Side-chain changes in a minibinder against a Thalassotalea GreA/GreB domain

An isoleucine that follows a proline in a helix marked this site, offering a binder both a hydrophobic side chain and a backbone hydrogen bond. It belonged to the target, the transcription elongation factor GreA/GreB C-terminal domain-containing protein from Thalassotalea. All structures and binding outcomes described here were computed, and none was measured in an experiment.

Target sequence: MDISQKKTVKQALLVQLANALEAAKQAAKNAHLAAIDDQSVAETQYDTLAIEASYLAEGHSRRVNELSLAMSQVSNLIIEPHHTIAMASLIQLASQEHHYFISPAGGGLTIKADIQTTIIITPSSPIGAALMGKEEGDEVIVSIGENNMHDEIISIV

Starting binder, 65 residues: QFSILLLFPKEELEKYIRFMKERYGATEEEINALAREYMEKGQFADETIRSVNAELRRRYEERNQ

Modelled complex:
Amino acid sequence: MDISQKKTVKQALLVQLANALEAAKQAAKNAHLAAIDDQSVAETQYDTLAIEASYLAEGHSRRVNELSLAMSQVSNLIIEPHHTIAMASLIQLASQEHHYFISPAGGGLTIKADIQTTIIITPSSPIGAALMGKEEGDEVIVSIGENNMHDEIISIV
Amino acid sequence: QFSILLLFPKEELEKYIRFMKERYGATEEEINALAREYMEKGQFADETIRSVNAELRRRYEERNQ
């Protein structure tokens, strides 16, 4: 558990964001082409399909913008050793086999590198918020409804 | 497994849980199990949430035909 593992997680996250961005760009392009094509047919009788295709194209464009921002935010993360949990910390808890990586984007993604699994979390999530500012040896307690977590921080980089 | 604790802003998660319980009769165990399933398929958080919502709605509609 060292800085090279952190670099690997950042790089793998960027790859997943890039793949999602390309898929979103393709979906936006496909929806746009369908909207143009449906407008030609809609001049005949069925305008509703062209309107729905145009609405879907707008949704895909917003997704492209969101993923572009996510890639920029993750790209700009500075990878350095941490003793106090902050943005871009890699964290190991005592009761969990997977690690956690604090990221501005990509929350919920699972990164598998070799035999080590890392889950991406944002600082605003309940687990992320409970971890921010903690140090090795600290307890982490999260209780929302029936969802309860009680663990210990054993490693940070 | 604490899947939904990873996916939401802290302030919104309680509202989400209440809404899914009231609207679709969902349990927190159901929500977490579905979230875990979709997360393991490599979906982003927002895609996972949309998938959970759609499946819980589908189950509700089948029970209440």
């Amino acid at each position: 558990m060292d800085i090279s593992q952190k670099k690997t997680v950042k790089q793998a996250l960027l790859v997943q964001l890039a793949n999602a961005l390309e898929a979103a760009k393709q979906a936006a392009k496909n929806a746009h082409l369908a909207a143009i094509d449906d407008q030609s047919v809609a001049e005949t009788q069925y305008d509703t399909l062209a309107i729905e295709a145009s609405y879907l194209a707008e949704g895909h464009s917003r997704r492209v913008n969101e993923l572009s921002l996510a890639m920029s935010q993750v790209s700009n993360l500075i990878i350095e050793p941490h003793h106090t949990i902050a943005m871009a910390s890699l964290i190991q808890l005592a009761s969990q086999e997977h690690h956690y990586f604090i990221s501005p984007a990509g929350g919920g993604l699972t990164i598998k590198a070799d035999i080590q699994t890392t889950i991406i979390i944002t600082p605003s999530s309940p687990i992320g918020a409970a971890l921010m500012g903690k140090e090795e040896g600290d307890e982490v307690i999260v209780s929302i409804g029936e969802n309860n977590m009680h663990d210990e921080i054993i490693s940070i980089v | 497994q604490f899947s939904i604790l990873l996916l939401f802003p802290k302030e919104e998660l309680e509202k989400y849980i209440r809404f899914m319980k009231e609207r679709y009769g969902a349990t927190e165990e159901e929500i977490n199990a579905l979230a875990r399933e979709y997360m393991e398929k490599g979906q982003f958080a927002d895609e996972t949430i949309r998938s959970v919502n759609a499946e819980l709605r589908r189950r509700y509609e089948e029970r209440n035909q």

In the starting model, the binder's N-terminal loop laid Leu5 and Leu6 against that isoleucine, target Ile127. Helix 1 of the binder met target Ile144, and helix 2 reached target Glu146 and Asn147. Binder Phe44 rested on a separate hydrophobic patch around target Leu17, Leu67 and Leu109. Each step mutated the parent sequence, meaning the best design so far, and mutations were carried forward only if the variant was predicted to improve on it.

1. At first pass, K10I/Q43F seemed to hurt predicted binding. Binder Lys10, in the N-terminal loop, had lain against target Pro126 and shared a backbone hydrogen bond with Ser124, while binder Gln43 only grazed target Gly108 and Leu109. Both mutations traded polar side chains for hydrophobic ones. The variant could not be placed reliably, and the loss could not be assigned to either.

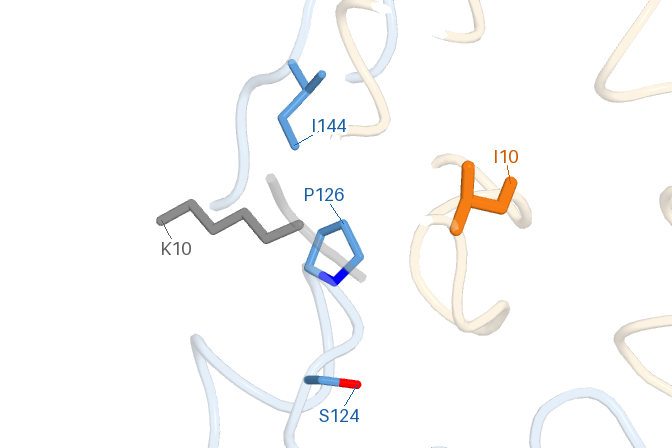
K10I, with the variant laid onto the parent's pose, showing the old side chain in gray, the new one in orange and target Ser124, Pro126 and Ile144 in blue. These views use one predicted model apiece and draw its polar contacts as dashes; the text goes by what most predictions agree on, which may be fewer bonds.

2. Y16G was a probable impairment in the model. Binder Tyr16, in helix 1, had no consistent contact with the target, so contacts did not explain why the variant lacked a dependable pose. Glycine favors helices poorly and leaves a gap where a ring stood, so the binder's own fold may have suffered.

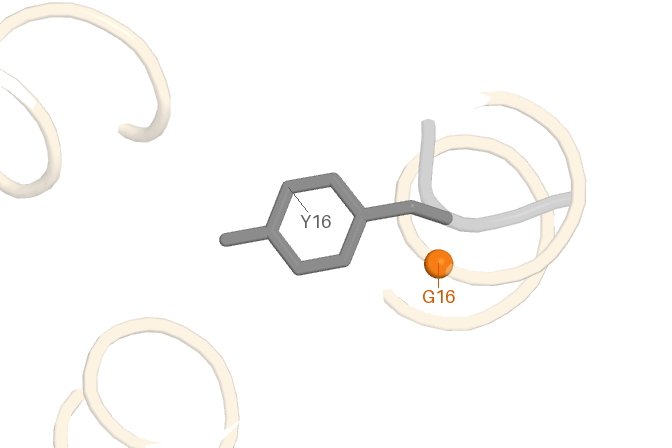
Y16G, with no target residue near enough to be drawn.

3. Of the parent sequence and the L5W/E28N variant, the better predicted binder was the parent, by a wide margin. Binder Leu5 had nestled among target Pro126, Ile127, Val142, Ile144 and Asn147, with a backbone hydrogen bond to Ile127. Binder Glu28, in helix 2, had hydrogen-bonded to target Asn147 and the backbone of Glu146. The variant's placement was uncertain. Tryptophan may have been too bulky, asparagine too short, or both.

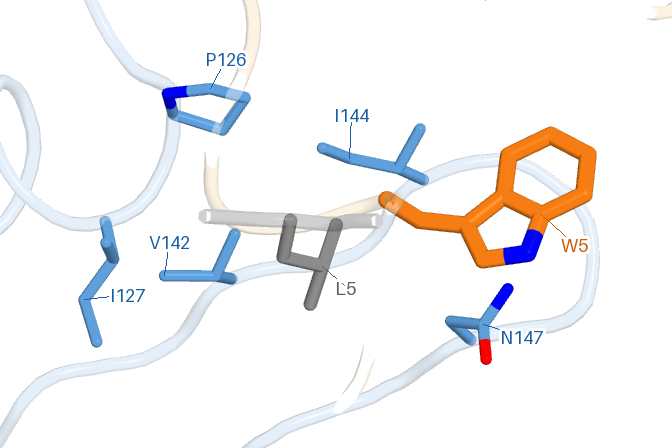
L5W among target Pro126, Ile127, Val142, Ile144 and Asn147.

4. Adding I4L/L7V was expected to make binding weaker. In the binder's N-terminal loop, Ile4 had leaned on target Asn147, and Leu7 had brushed target Gly107 and Gly108. No trustworthy pose emerged for the variant. Both positions stayed hydrophobic, which suggested that side-chain shape mattered in this loop.

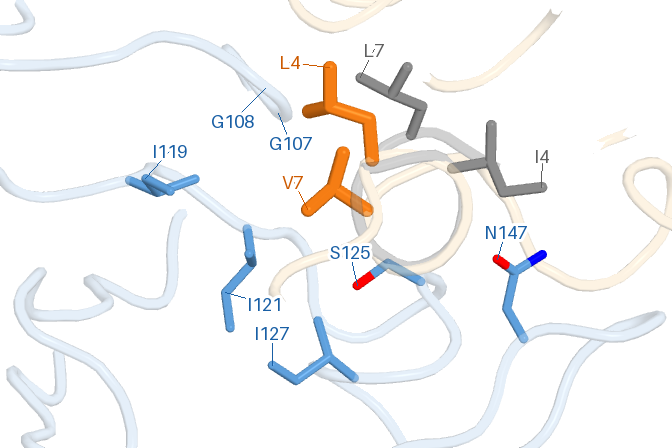
I4L/L7V near target Gly107, Gly108, Ile119, Ile127 and Asn147.

5. The binder bearing F44M/N53I outperformed the parent sequence in the prediction and replaced it. Binder Phe44, in the loop before helix 3, had touched target Leu17, Ala20, Leu67, Gly106 and Leu109, and Met44 kept the contacts with the leucines. Binder position 53, in helix 3, made no lasting contact before or after, while binder Leu13 newly reached target Pro126. Flexible methionine may have fitted the patch better than a rigid ring, although Ile53 could also have helped through the fold.

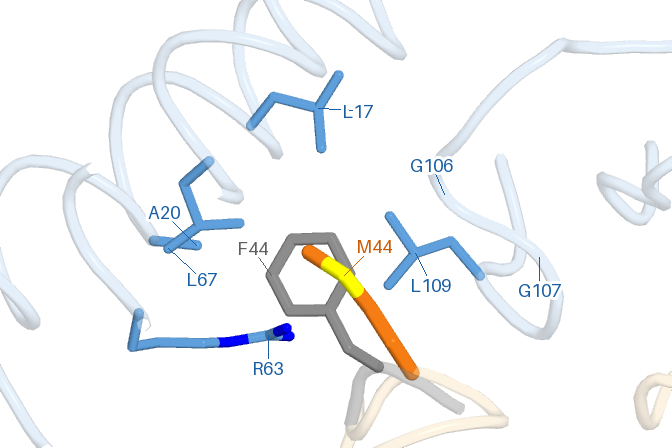
F44M beside target Leu17, Ala20, Leu67, Gly106 and Leu109.

6. The N32V/A45N variant was predicted to bind much less tightly than the parent sequence. Binder Asn32, in helix 2, had only skimmed target Asn147, whereas binder Ala45, in helix 3, had formed a backbone hydrogen bond with target Gly107. The variant had no well-defined pose. So close an approach of backbones may have left little room for asparagine, but valine could also have unsettled helix 2.

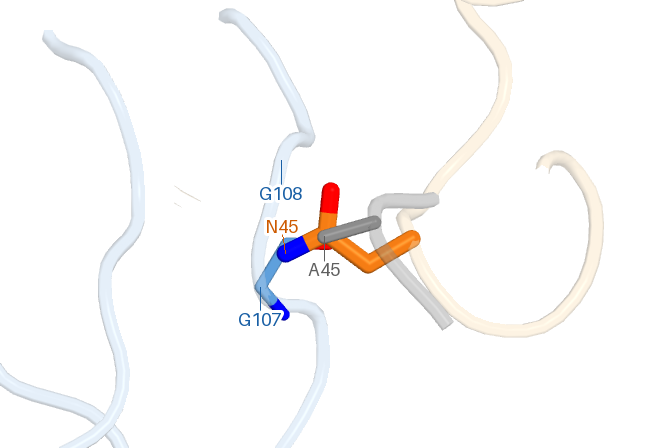
A45N beside target Gly107 and Gly108.

7. On a first look, E28Y/E47H seemed to hurt predicted binding badly. Binder Glu28 had hydrogen-bonded to target Asn147 and the Glu146 backbone, despite the like charge of Glu146. Binder Glu47, in helix 3, had formed a salt bridge with target Arg63, which a mostly neutral histidine would not replace. The variant could not be positioned with confidence, and the loss of either carboxylate might have been responsible.

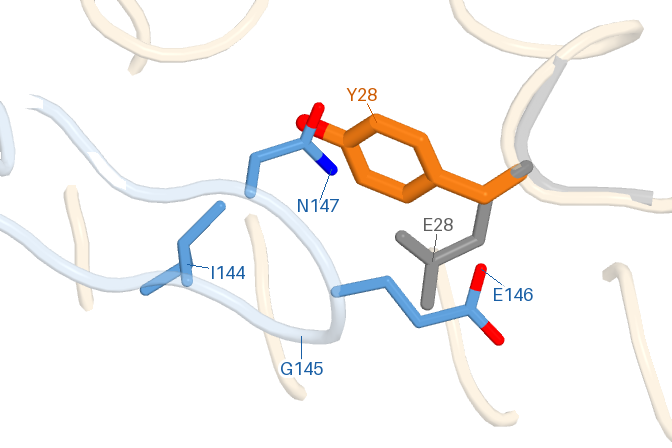
E28Y, with the variant laid onto the parent's pose, near target Ile144, Gly145, Glu146 and Asn147.

8. Against this target, F2S/K21R was computed to be a probable impairment. Neither phenylalanine nor serine at binder position 2 held a steady contact in this background. In helix 1, binder Lys21 had lightly touched target Glu146, and Arg21 found no regular partner. Binder Leu13 lost its contact with target Pro126, but the mutated positions themselves explained little.

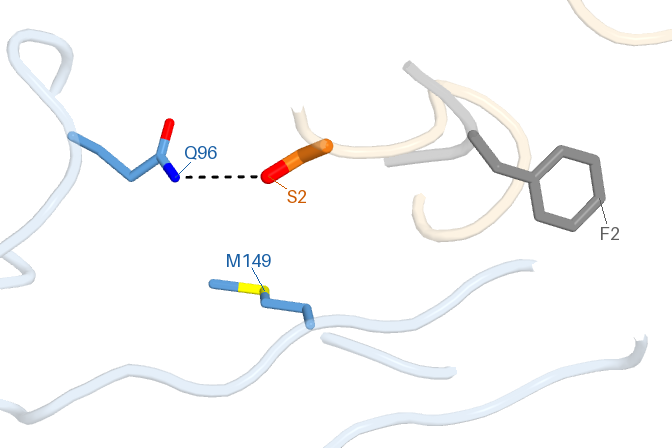
F2S, with the parent laid onto the variant's pose, near target Gln96 and Met149.

9. Between the parent sequence and the A45T variant, the better modelled binder was the parent. Binder Thr45 kept the backbone hydrogen bond with target Gly107 and added packing and further hydrogen bonding there. Binder Leu6 reached target Asn147, and binder Arg23 paired with target Glu52. However, binder Leu13 left target Pro126 and Ile144, and binder Glu14 also left Ile144. The larger side chain may have gained local contact at the cost of displacing helix 1.

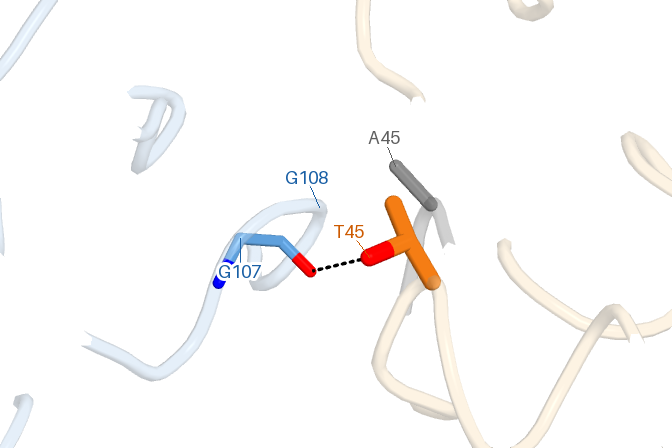
A45T beside target Gly107 and Gly108.

10. Adding F2S/M44F was expected to make binding far weaker. Binder Phe2 had no regular partner, while binder Met44 had rested on target Leu17, Leu67 and Leu109. The variant yielded no reliable pose. Because F2S had also appeared in the milder loss of step 8, the result hinted that this patch preferred methionine, although no variant changed position 44 alone.

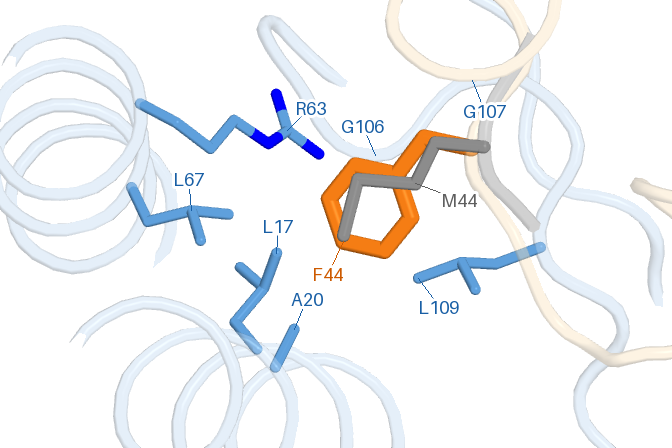
M44F beside target Leu17, Ala20, Leu67, Gly106 and Leu109.

11. The binder bearing L7N/A45V fell far short of the parent sequence in the prediction. Binder Leu7 had lain against target Ile119, a hydrophobic partner poorly suited to asparagine, and binder Ala45 had bonded to the backbone of target Gly107. The variant's pose was unresolved. Crowding by valine would agree with the asparagine and threonine results at position 45, but L7N could have contributed as much.

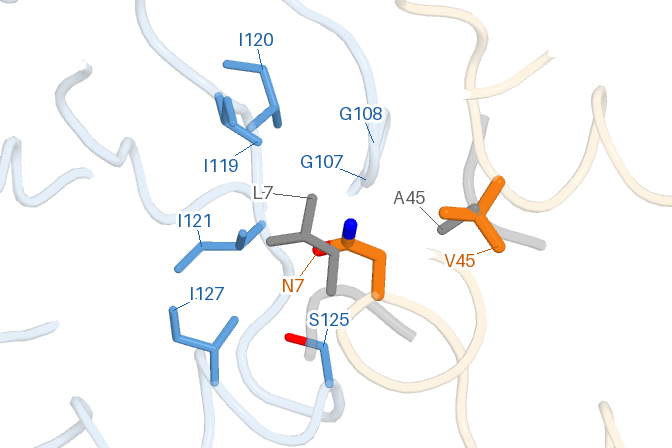
L7N/A45V near target Gly107, Gly108, Ile119, Ile121 and Ile127.

12. The L6F variant was predicted to bind far more tightly and became the parent sequence. Binder Leu6 had by now been contributing only a backbone hydrogen bond with target Ile127. Phe6 kept that bond and settled against target Ile127, Val142, Ser143, Ile144, Asn147, Asn148 and Met149. In addition, binder Phe2 reached target Ile127, binder Leu7 met target Gly108, and binder Glu14 hydrogen-bonded to the backbone of target Gly145. The broad ring probably filled a largely hydrophobic hollow between the target's helix and strands, steadying the loop around it.

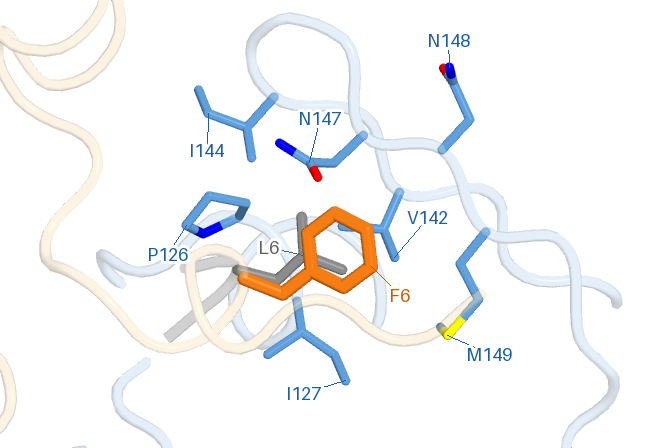
L6F among target Ile127, Val142, Ile144, Asn147 and Met149.

13. At first pass, L13I seemed to hurt modelled binding. Binder Leu13, in helix 1, had spanned target Pro126 and Ile144, whereas Ile13 reached only Ile144. Binder Phe6, Leu7 and Lys10 also lost contact with target Ser143, Gly108 and Ser125, respectively. Moving the side-chain branch nearer the backbone apparently spoiled the fit, even at equal size.

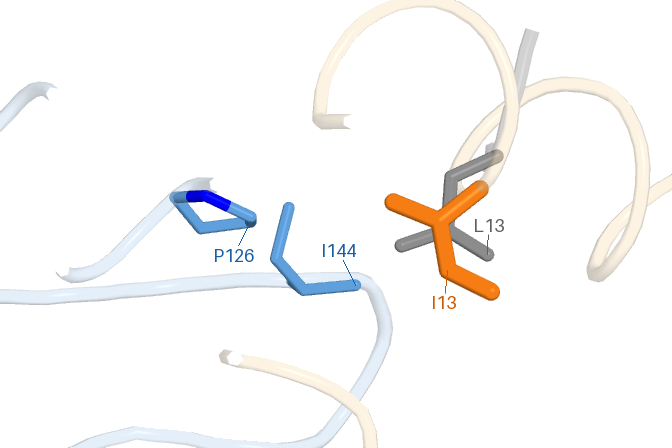
L13I beside target Pro126 and Ile144.

14. F2V/I49L was a probable impairment in the model, and a large one. In this parent, binder Phe2 had lain against target Gln96, Tyr100, Ile127 and Met149, and Val2 retained only Gln96 and Met149. Binder position 49, in helix 3, had no consistent target partner in either form. Binder Leu7 lost target Gly108, and binder Glu14 lost its bond to target Gly145. The missing ring seemed the likelier cause, though this step did not isolate it.

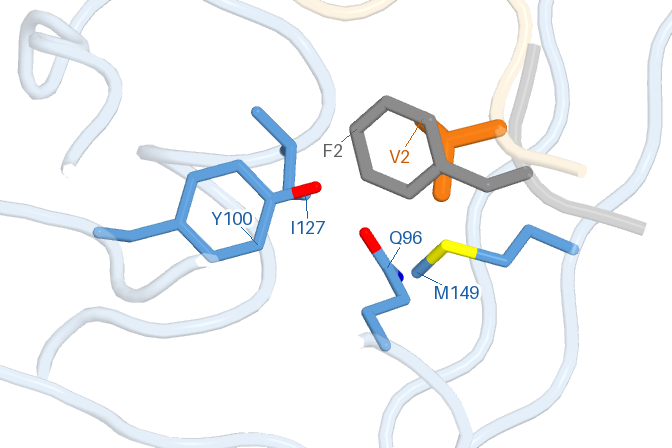
F2V among target Gln96, Tyr100, Ile127 and Met149.

15. Of the parent sequence and the F2V/Y38F variant, the parent was much the better predicted binder. Binder Val2 again failed to reach target Tyr100 and Ile127, while binder position 38, in helix 2, made no lasting contact with either ring. The salt bridge from binder Lys21 to target Glu146 also disappeared. New contacts with target Glu52 and Tyr55 evidently did not compensate.

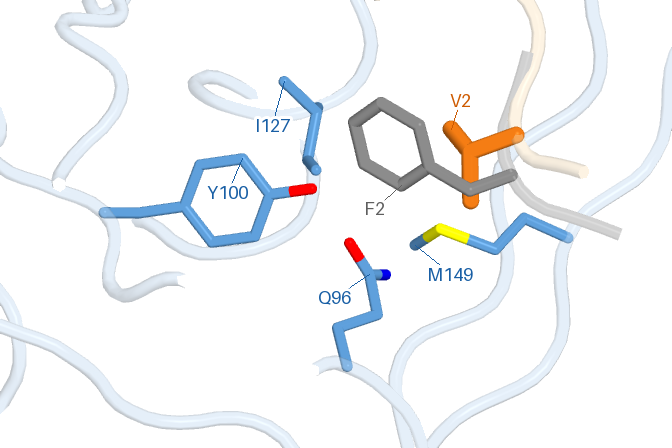
F2V with target Gln96, Tyr100, Ile127 and Met149.

16. Adding L5W/E14I was expected to weaken binding greatly. Binder Leu5, by now only grazing the target, gave way to a tryptophan pressed against target Ile144 and Asn147. Binder Ile14 kept neither the contact with target Ile144 nor the hydrogen bond to the Gly145 backbone that glutamate had made. The pose shifted, and binder Phe6 lost target Ser143 and Ile144. Tryptophan may have competed with Phe6 for space, in keeping with the crowding suspected in step 3, but the lost hydrogen bond could also have mattered.

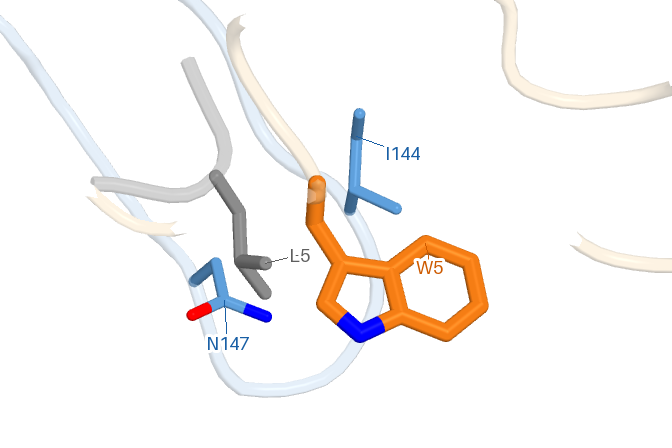
L5W beside target Ile144 and Asn147.

17. The binder bearing F2V was predicted to underperform the parent sequence by a wide margin. Binder position 2 exchanged its contacts with target Gln96, Tyr100, Ile127 and Met149 for packing against Ile119. The binder moved on the surface, and its Ser3 lost a hydrogen bond to target Asn147. F2V alone therefore sufficed for a large loss like those in steps 14 and 15, probably because valine could not cover the surface that the ring had occupied.

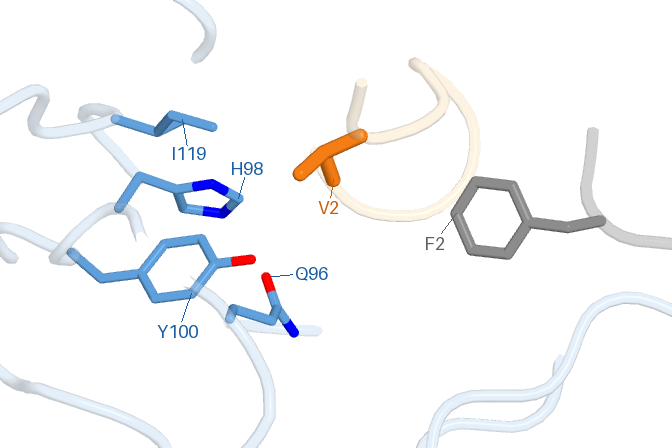
F2V, with the parent laid onto the variant's pose, near target Gln96, His98, Tyr100 and Ile119.

The best design overall came from step 12 and carried L6F/F44M/N53I. It was predicted to bind far better than the starting binder, and its interface was modelled with confidence.

Final binder: QFSILFLFPKEELEKYIRFMKERYGATEEEINALAREYMEKGQMADETIRSVIAELRRRYEERNQ

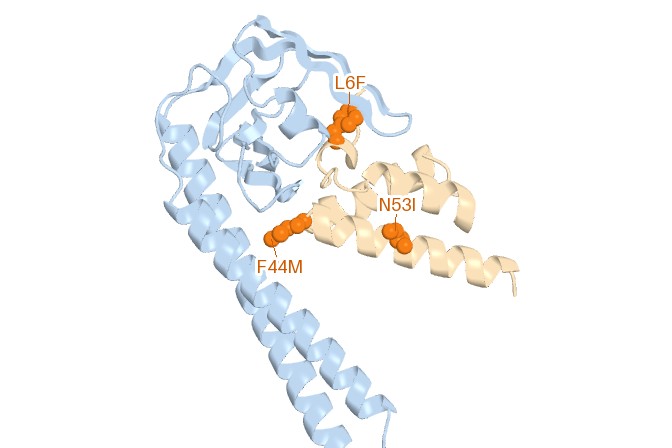
The final complex, with the target in pale blue, the binder in pale orange and the side chains that differ from the start as orange spheres.

The predictions favored aromatic side chains at binder positions 2 and 6, with Phe6 against target Ile127, Val142, Ile144 and Met149, and Phe2 reaching target Tyr100 and Ile127. They also favored leucine at binder position 13, spanning target Pro126 and Ile144, and a small alanine at position 45, where the backbone met target Gly107. Single mutations supported each of these choices. Methionine at binder position 44 appeared to suit target Leu17, Leu67 and Leu109, although that evidence came only from paired mutations.

Around these anchors, the favored design kept polar side chains. Binder Ser3, Glu14, Lys21, Glu28 and Asn32 engaged the target's Gly145 to Asn147 segment, and binder Asp46 and Glu47 paired with target Arg63. In the binder, the predictions argued against valine at position 2, isoleucine at 13, glycine at 16 and the larger side chains tried at 45. Less certainly, since these were only tested in pairs, they also disfavored tryptophan at 5 and the replacement of the interface glutamates.